Nanobody variants against the head completion nuclease

The target is the head completion nuclease, with this sequence: MGNYHQGKYRPQNPKKYKGDASNIVYRSSWERTFAKWCDLTESVLDWGSEEKCLWYYDPISKKKRRYFPDFIIRVRESDGLIVTRMVEIKPHKQVVGPPTNPKRKTKAWLNQVHTYVTNMAKWDAAREVCENRGWQFVIITEYELGLKKRK

The starting nanobody, numbered sequentially along its chain, is: EVQLVESGGGVVQPGGSLRLSCAASGFNIDLNNMYWYRQAAGIERELIAAIKLAGITQYVDSVKGRFTISRDNSENTMYLQMNSLRAEDTGLYYCARKPLTGYGPLMTEDYLSWGQGTLVTVSS

Modelled complex:
């Protein structure tokens, strides 16, 4: 995740927010940037950050656990159809995962592997839920947010 | 269907200006990351400018301060204002679209939609 930075987002369009618009909490500058995009973008009809919708099996802890997507948004596409997107914000490095053949299996590398495996389980469950509901599942990284340049 | 149509290319003297347009249909430009690429003869396409979520813009060093990417959501059109043009800016300019949908091991370039390109020639 980018800079760790907690705070409350004050929307310019509080009626677009699904939930208590006086208590929109973000936990990183990346989440604040996405919240601002939702707030200010006309094609985003509404957005929320409190959805509790998914169970997944965590193969690391071997337990069923809850997964809370970062955002749920509704957008109007150019054909007039309204589409719901479930949004996860993650560093690109966590999306691609750690090296599969490291020179040394350090504690840090093992932690990265555990994080990657847990994320894959979450996102597989999220994708299945989205397919069943006719929603889109979207992962947004620092590159989509414009916080880092593509090479 | 998704379409991107570039226009505004032409022949210009060094130091001159051009404004390229990318008219989009089949998608909302404000729901997508949008890009300008250029291709000089014998070279692979290179990314030169992008406009991202919340209107954040990005440029390669060679065009910073000379080129400005922008968009007009009411016209569903992206622009590239090119100032202080140089001979090395000669090439075919493409706009590209990257939807914010989907997840997979394939990265962003694999989901790009492209226009046909508009030719910019900078010559004395």
């Amino acid at each position: 995740m980018g800079n760790y930075h907690q705070g409350k987002y004050r929307p310019q369009n509080p009626k677009k927010y699904k939930g208590d618009a006086s208590n929109i909490v973000y936990r990183s500058s990346w989440e604040r940037t996405f919240a601002k995009w939702c707030d200010l973008t006309e094609s985003v009809l509404d957005w929320g950050s409190e959805e509790k919708c998914l169970w997944y099996y965590d193969p690391i802890s071997k337990k069923k656990r809850r997964y809370f997507p970062d955002f749920i948004i509704r957008v109007r596409e150019s054909d007039g159809l309204i589409v719901t997107r479930m949004v996860e914000i993650k560093p690109h490095k966590q999306v691609v995962g750690p090296p599969t053949n490291p020179k040394r299996k350090t504690k840090a590398w093992l932690n990265q592997v555990h994080t990657y495996v847990t994320n894959m389980a979450k996102w597989d469950a999220a994708r299945e839920v989205c397919e069943n509901r006719g929603w889109q599942f979207v992962i947004i990284t620092e590159y989509e947010l414009g916080l880092k340049k593509r090479k | 269907e998704v379409q991107l149509v570039e226009s505004g290319g032409g022949v210009v003297q060094p130091g001159g200006s051009l404004r390229l347009s990318c008219a989009a249909s089949g998608f909302n430009i404000d729901l997508n990351n949008m890009y300008w690429y250029r291709q000089a003869a014998g070279i692979e396409r290179e990314l030169i400018a992008a406009i991202k979520l919340a209107g954040i813009t990005q440029y390669v060093d060679s065009v910073k301060g000379r080129f400005t990417i922008s968009r007009d959501n009411s016209e569903n059109t992206m622009y590239l204002q090119m100032n202080s043009l140089r001979a090395e800016d000669t090439g075919l300019y493409y706009c590209a679209r990257k939807p914010l949908t989907g997840y997979g091991p394939l990265m962003t370039e694999d989901y790009l939609s492209w226009g046909q390109g508009t030719l910019v020639t900078v010559s004395s």

All structures and outcomes described here are computed predictions, assessed at the binding interface, and none is a measurement.

The first variant is Q58N, in CDR2. The binder's Gln58 hydrogen-bonds to the backbone of target Gly146 and Lys148 and rests against Gly146 and Lys149. The replacement is predicted to impair binding, so the starting design remains the current lead. No reliable binding arrangement emerges, leaving the contacts of Asn58 unknown. Asparagine keeps the amide but is one methylene shorter, so it probably cannot reach the target loop as glutamine does.

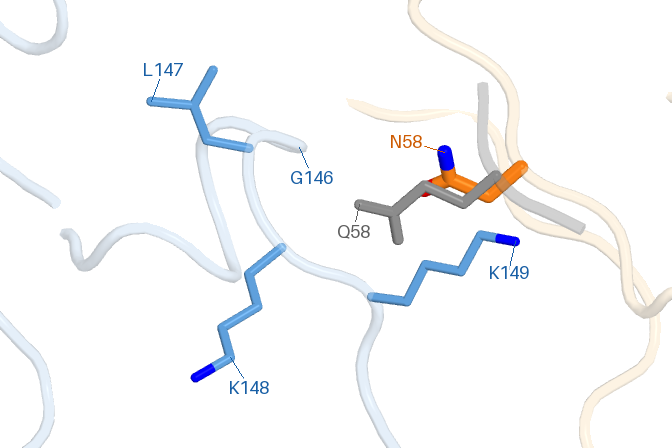
Q58N beside target Gly146, Leu147, Lys148 and Lys149, with the old side chain in gray, the new one in orange and target residues in blue. Throughout, dashed lines are the polar contacts of just the one model drawn; the description keeps to bonds found in a majority of the models.

I56N changes a nearby CDR2 residue, Ile56, which lies against target Gly146. This variant ranks lower than the current lead and is set aside. Its placement on the target is uncertain. Glycine leaves the target backbone exposed, and a branched hydrocarbon may cover that surface better than an amide, which needs hydrogen-bond partners to repay the loss of its water.

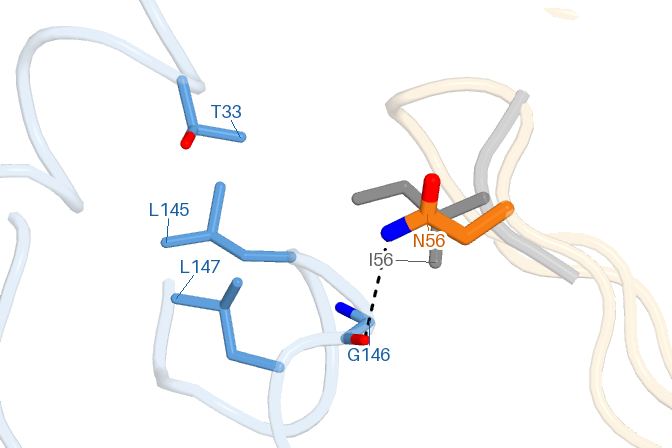
I56N with target Thr33, Leu145, Gly146 and Leu147.

A54S adds a hydroxyl to the binder's Ala54, a CDR2 residue that touches Trp37 on a target helix. The replacement is predicted to destabilize the complex and is not kept. There is no dependable model of the new contacts. Since serine is only a little larger than alanine, the likelier problem is a polar group pressed against the tryptophan ring.

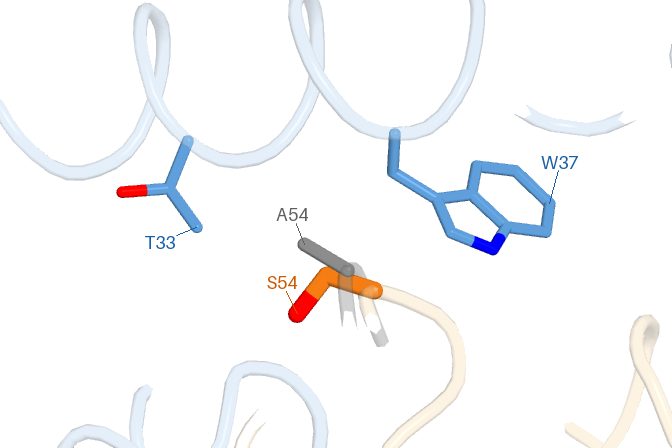
A54S, overlaid on the earlier design's pose, with target Thr33 and Trp37.

D30S + T108I alters CDR1 and CDR3 together. The binder's Asp30 sits against target Thr41 and hydrogen-bonds to Ser43, while its Thr108 has no consistent contact with the target. Predicted affinity falls, and the current lead stands. The variant cannot be placed with confidence. Serine may be too short to keep the bond to target Ser43, but its effect cannot be separated from that of T108I.

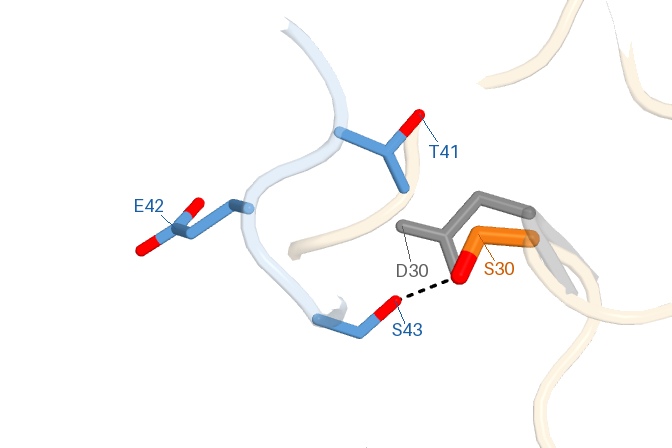
D30S with target Thr41, Glu42 and Ser43.

L53Y + A54M enlarges adjacent CDR2 side chains. The binder's Leu53 contacts a hydrophobic patch formed by target Phe34, Trp37 and Leu145, and its Ala54 touches the same tryptophan. The pair is predicted to impair binding and is dropped. No clear bound structure results. Two larger residues may crowd the patch, or the tyrosine hydroxyl may be buried without a partner; either replacement could be responsible.

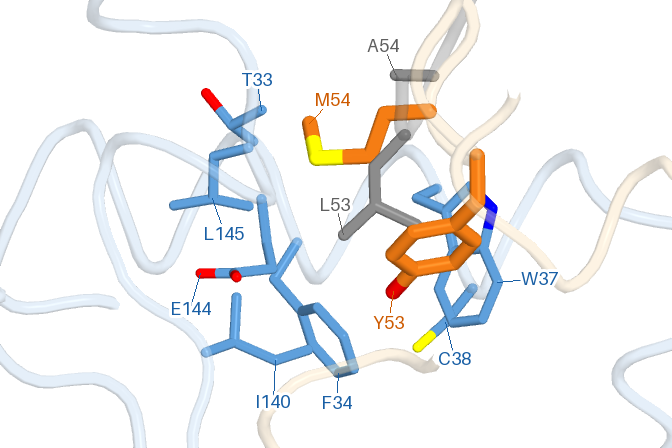
L53Y + A54M, overlaid on the earlier design's pose, with target residues including Phe34, Trp37, Ile140 and Leu145.

L100H + Y103F lies in CDR3. The binder's Leu100 touches target Trp37 and Glu144, and its Tyr103 lies against target Arg127, Phe137 and Ile139. The variant ranks lower, and neither replacement is carried forward. Its modelled position is too uncertain to assign contacts. Histidine brings polarity to a partly hydrophobic site and phenylalanine removes a hydroxyl, and either might account for the loss.

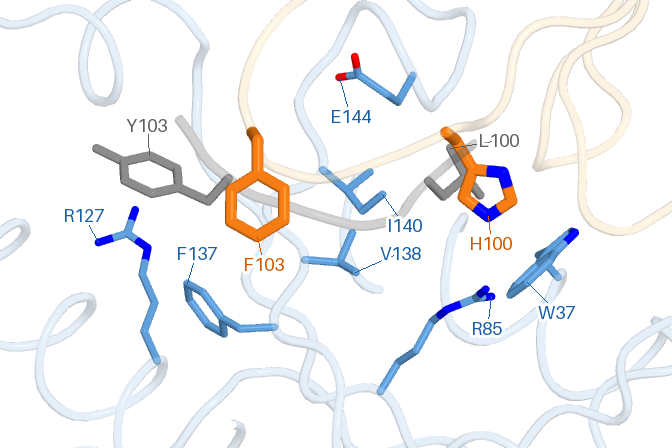
L100H + Y103F with target residues including Trp37, Arg127, Phe137 and Glu144.

G26K + D30L changes CDR1. The backbone of the binder's Gly26 hydrogen-bonds to target Ser78, and its Asp30 meets target Thr41 and Ser43. The pair is predicted to destabilize the complex, leaving the current lead unchanged. The new interface cannot be read reliably. A leucine side chain cannot hydrogen-bond to Ser43, and lysine may resist a backbone shape that glycine allows. Both variants lacking Asp30 rank lower, which suggests that it matters, though neither isolates it.

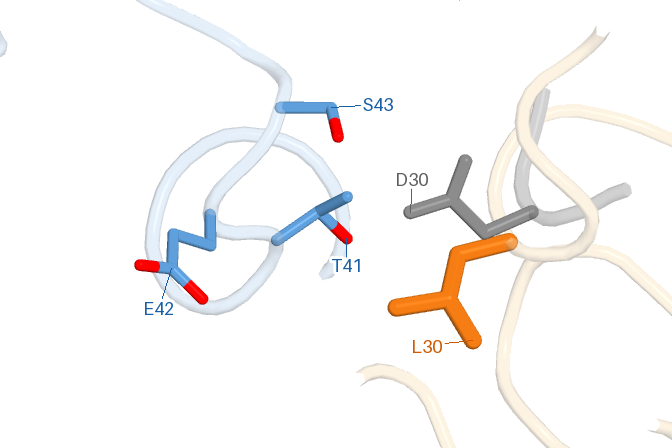
D30L with target Thr41, Glu42 and Ser43.

N28D exchanges an amide for a carboxylate in CDR1. The binder's Asn28 hydrogen-bonds to target Ser43 and the backbone of Arg76, and rests on Ser78. Predicted affinity falls, so the replacement is discarded. The prediction gives no trustworthy arrangement for this complex. Aspartate has nearly the same shape, which points to chemistry: it loses the amide's hydrogen-bond donor and may put a negative charge near target Glu77.

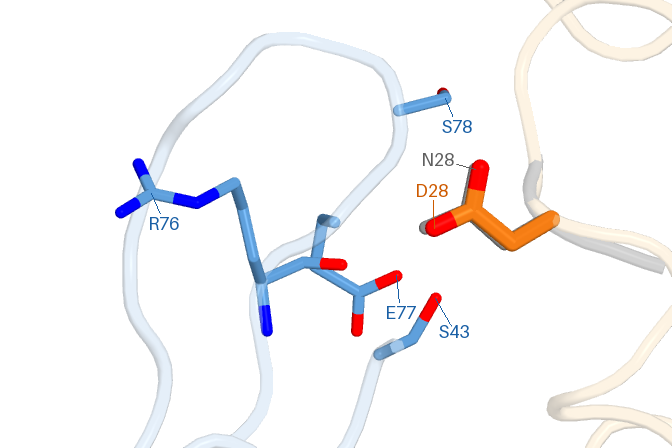
N28D, overlaid on the earlier design's pose, with target Ser43, Arg76, Glu77 and Ser78.

T101I replaces Thr101 in CDR3, which touches target Gln136. Predicted affinity is essentially unchanged, and the starting design stays the current lead. Ile101 only grazes target Phe137 and Val138. Meanwhile the binder's Leu53 loses contact with target Leu145, and its Leu100 with target Trp37. The added hydrocarbon seems to find too little surface to offer an advantage.

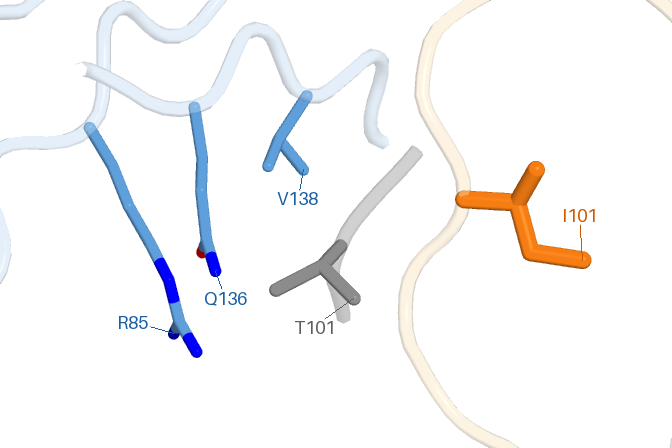
T101I with target Arg85, Gln136 and Val138.

A54V + G104P pairs a change at CDR2's Ala54, which touches target Trp37, with one at CDR3's Gly104, which has no lasting target contact. Predicted affinity rises sharply, and this variant becomes the current lead. Val54 reaches target Thr33 and Leu145 as well as Trp37, while Pro104 makes no consistent contact. The binder's Leu53 gains a backbone hydrogen bond to target Trp37 but parts from Phe34 and Leu145, and its Gly26 loses the bond to target Ser78. Valine plausibly fills the patch without the polarity of serine or the length of methionine, and proline may stiffen CDR3 in a useful shape. Neither can be credited alone.

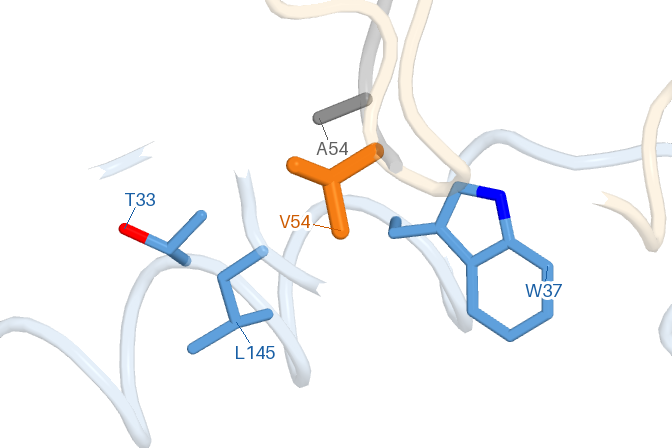
A54V with target Thr33, Trp37 and Leu145.

N28L returns to the binder's Asn28, which in the current lead simply rests against target Ser78. The replacement is predicted to improve binding and is carried forward. Leu28 lies against target Glu77 and Ser78. Backbone hydrogen bonds form from the binder's Gly26 to target Ser78 and from its Asp30 to target Trp37, and its Leu100 reaches target Ile140. Taken with N28D, this suggests that the site prefers an uncharged side chain that covers more surface, perhaps along the methylenes of Glu77.

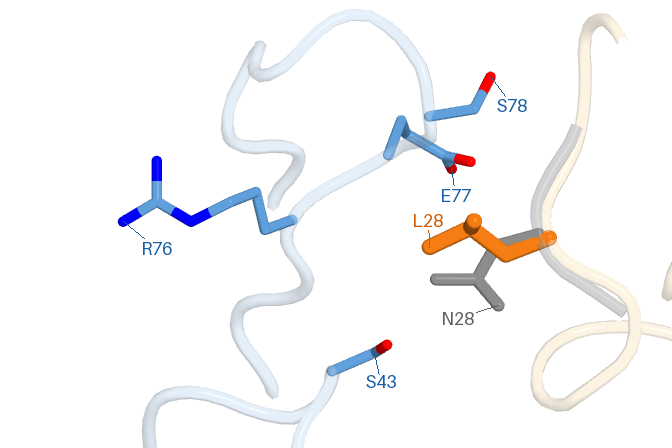
N28L with target Ser43, Arg76, Glu77 and Ser78.

G102W puts an indole on CDR3's Gly102, which only brushes target Phe137 and Val138. The variant is predicted to destabilize the complex severely and is rejected. Trp102 contacts target Ile139, but the binder's Leu100 loses target Val138 and Ile140. Glycine probably lets the loop run close along this target strand, and a bulky ring may push it away despite making a contact of its own.

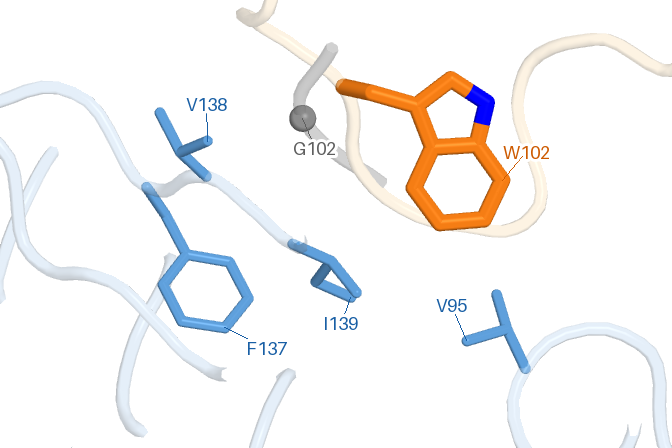
G102W with target Val95, Phe137, Val138 and Ile139.

P105G removes the ring of CDR3's Pro105, which sits against target Val95. The variant ranks higher and becomes the current lead. Gly105 makes only glancing contact with target His92, Val95 and Val96, but the binder's Pro104 now rests on target Ile139. Relaxing the second of two consecutive prolines may allow the first to settle onto the target, so the benefit could come from loop shape.

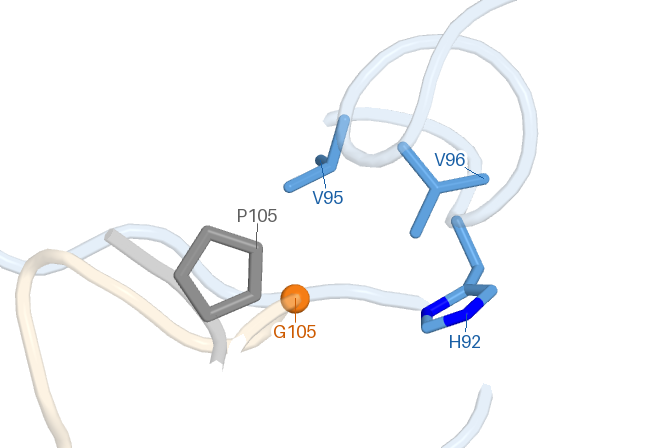
P105G with target His92, Val95 and Val96.

L53F + G105E changes CDR2 and CDR3. In the current lead, Leu53 touches target Trp37 and forms a backbone hydrogen bond to it, while Gly105 skims target His92, Val95 and Val96. The pair is predicted to stabilize the complex, and both replacements are kept. Phe53 retains the hydrogen bond and spreads across target Phe34, Trp37, Ile140, Glu144 and Leu145, whereas Glu105 has no persistent contact. The binder's Ile56, Met107 and Glu109 gain contacts with target Leu147, Ile139 and Arg150, respectively. Its Lys98 is no longer close to the like charge of Arg150, and its Leu100 loses target Ile140. Fuller coverage of the hydrophobic patch is a plausible cause, although L53F is not tested alone. The contrast with L53Y + A54M could reflect the missing hydroxyl or the different neighboring residue.

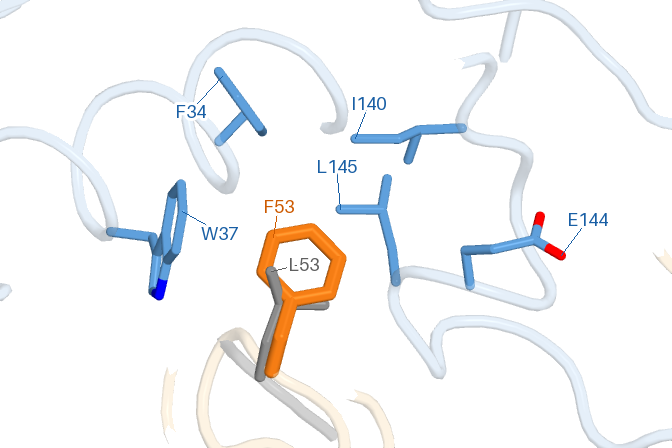
L53F with target Phe34, Trp37, Ile140, Glu144 and Leu145.

I56S shortens the binder's Ile56, which now lies against target Gly146 and Leu147. Predicted affinity falls, and isoleucine stays. Ser56 hydrogen-bonds to the backbone of target Leu145; the binder's Leu100 regains target Ile140, while its Glu109 no longer leans on target Arg150. The new bond apparently does not repay the lost nonpolar contact, consistent with the result for I56N.

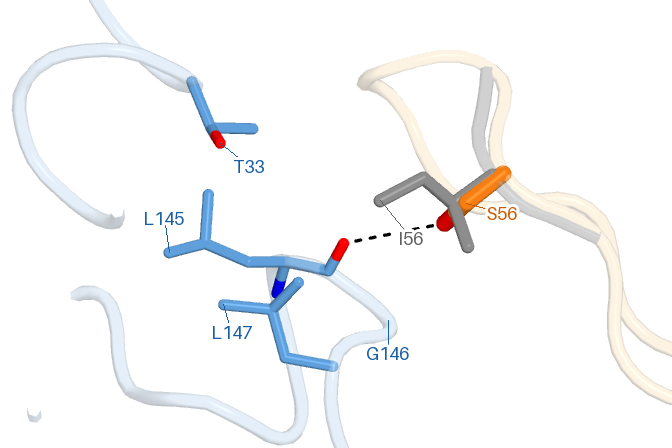
I56S with target Thr33, Leu145, Gly146 and Leu147.

The best design of the series carries N28L + L53F + A54V + G104P + P105E relative to the start. It ranks far higher than the starting nanobody, and its interface is predicted with confidence.

Its sequence is: EVQLVESGGGVVQPGGSLRLSCAASGFLIDLNNMYWYRQAAGIERELIAAIKFVGITQYVDSVKGRFTISRDNSENTMYLQMNSLRAEDTGLYYCARKPLTGYPELMTEDYLSWGQGTLVTVSS

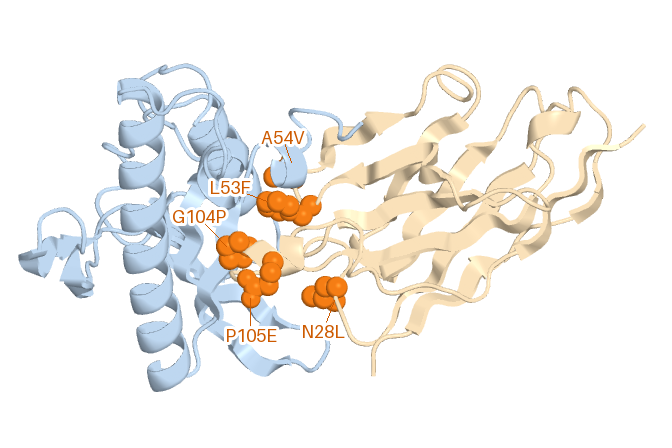
The whole final complex, with the target in pale blue, the binder in pale orange and the side chains that differ from the start as orange spheres.

The predictions favor a binder that covers the hydrophobic patch around target Phe34, Trp37 and Leu145 with closely fitting nonpolar side chains. In the best design these are the aromatic Phe53 and the compact, branched Val54, supported by Leu31 against target Trp37 and Val75. Serine at binder position 54 is disfavored, as is the pairing of Tyr53 with Met54. Along the target loop from Gly146 to Lys149, the predictions prefer a hydrophobic Ile56 to smaller polar residues, and the full reach of Gln58 to a shorter amide.

In CDR1, they favor nonpolar Leu28 against target Glu77 and Ser78, with aspartate best avoided there. The binder's Asp30 appears worth keeping for its hydrogen bond to target Ser43, though that evidence comes only from paired replacements.

In CDR3, the preference seems to be largely for backbone shape. The binder's Thr101 and Gly102 pair backbone to backbone with target Ile139 and Phe137, flanked by the nonpolar contacts of Leu100 and Pro104. Its Tyr103 rests on target Arg127, and its Glu109 forms a salt bridge with target Arg150. Binder position 105 needs no target contact of its own. The predictions favor proline at 104 but not also at 105, and no bulky ring at 102, so that the loop can lie close along the target strand.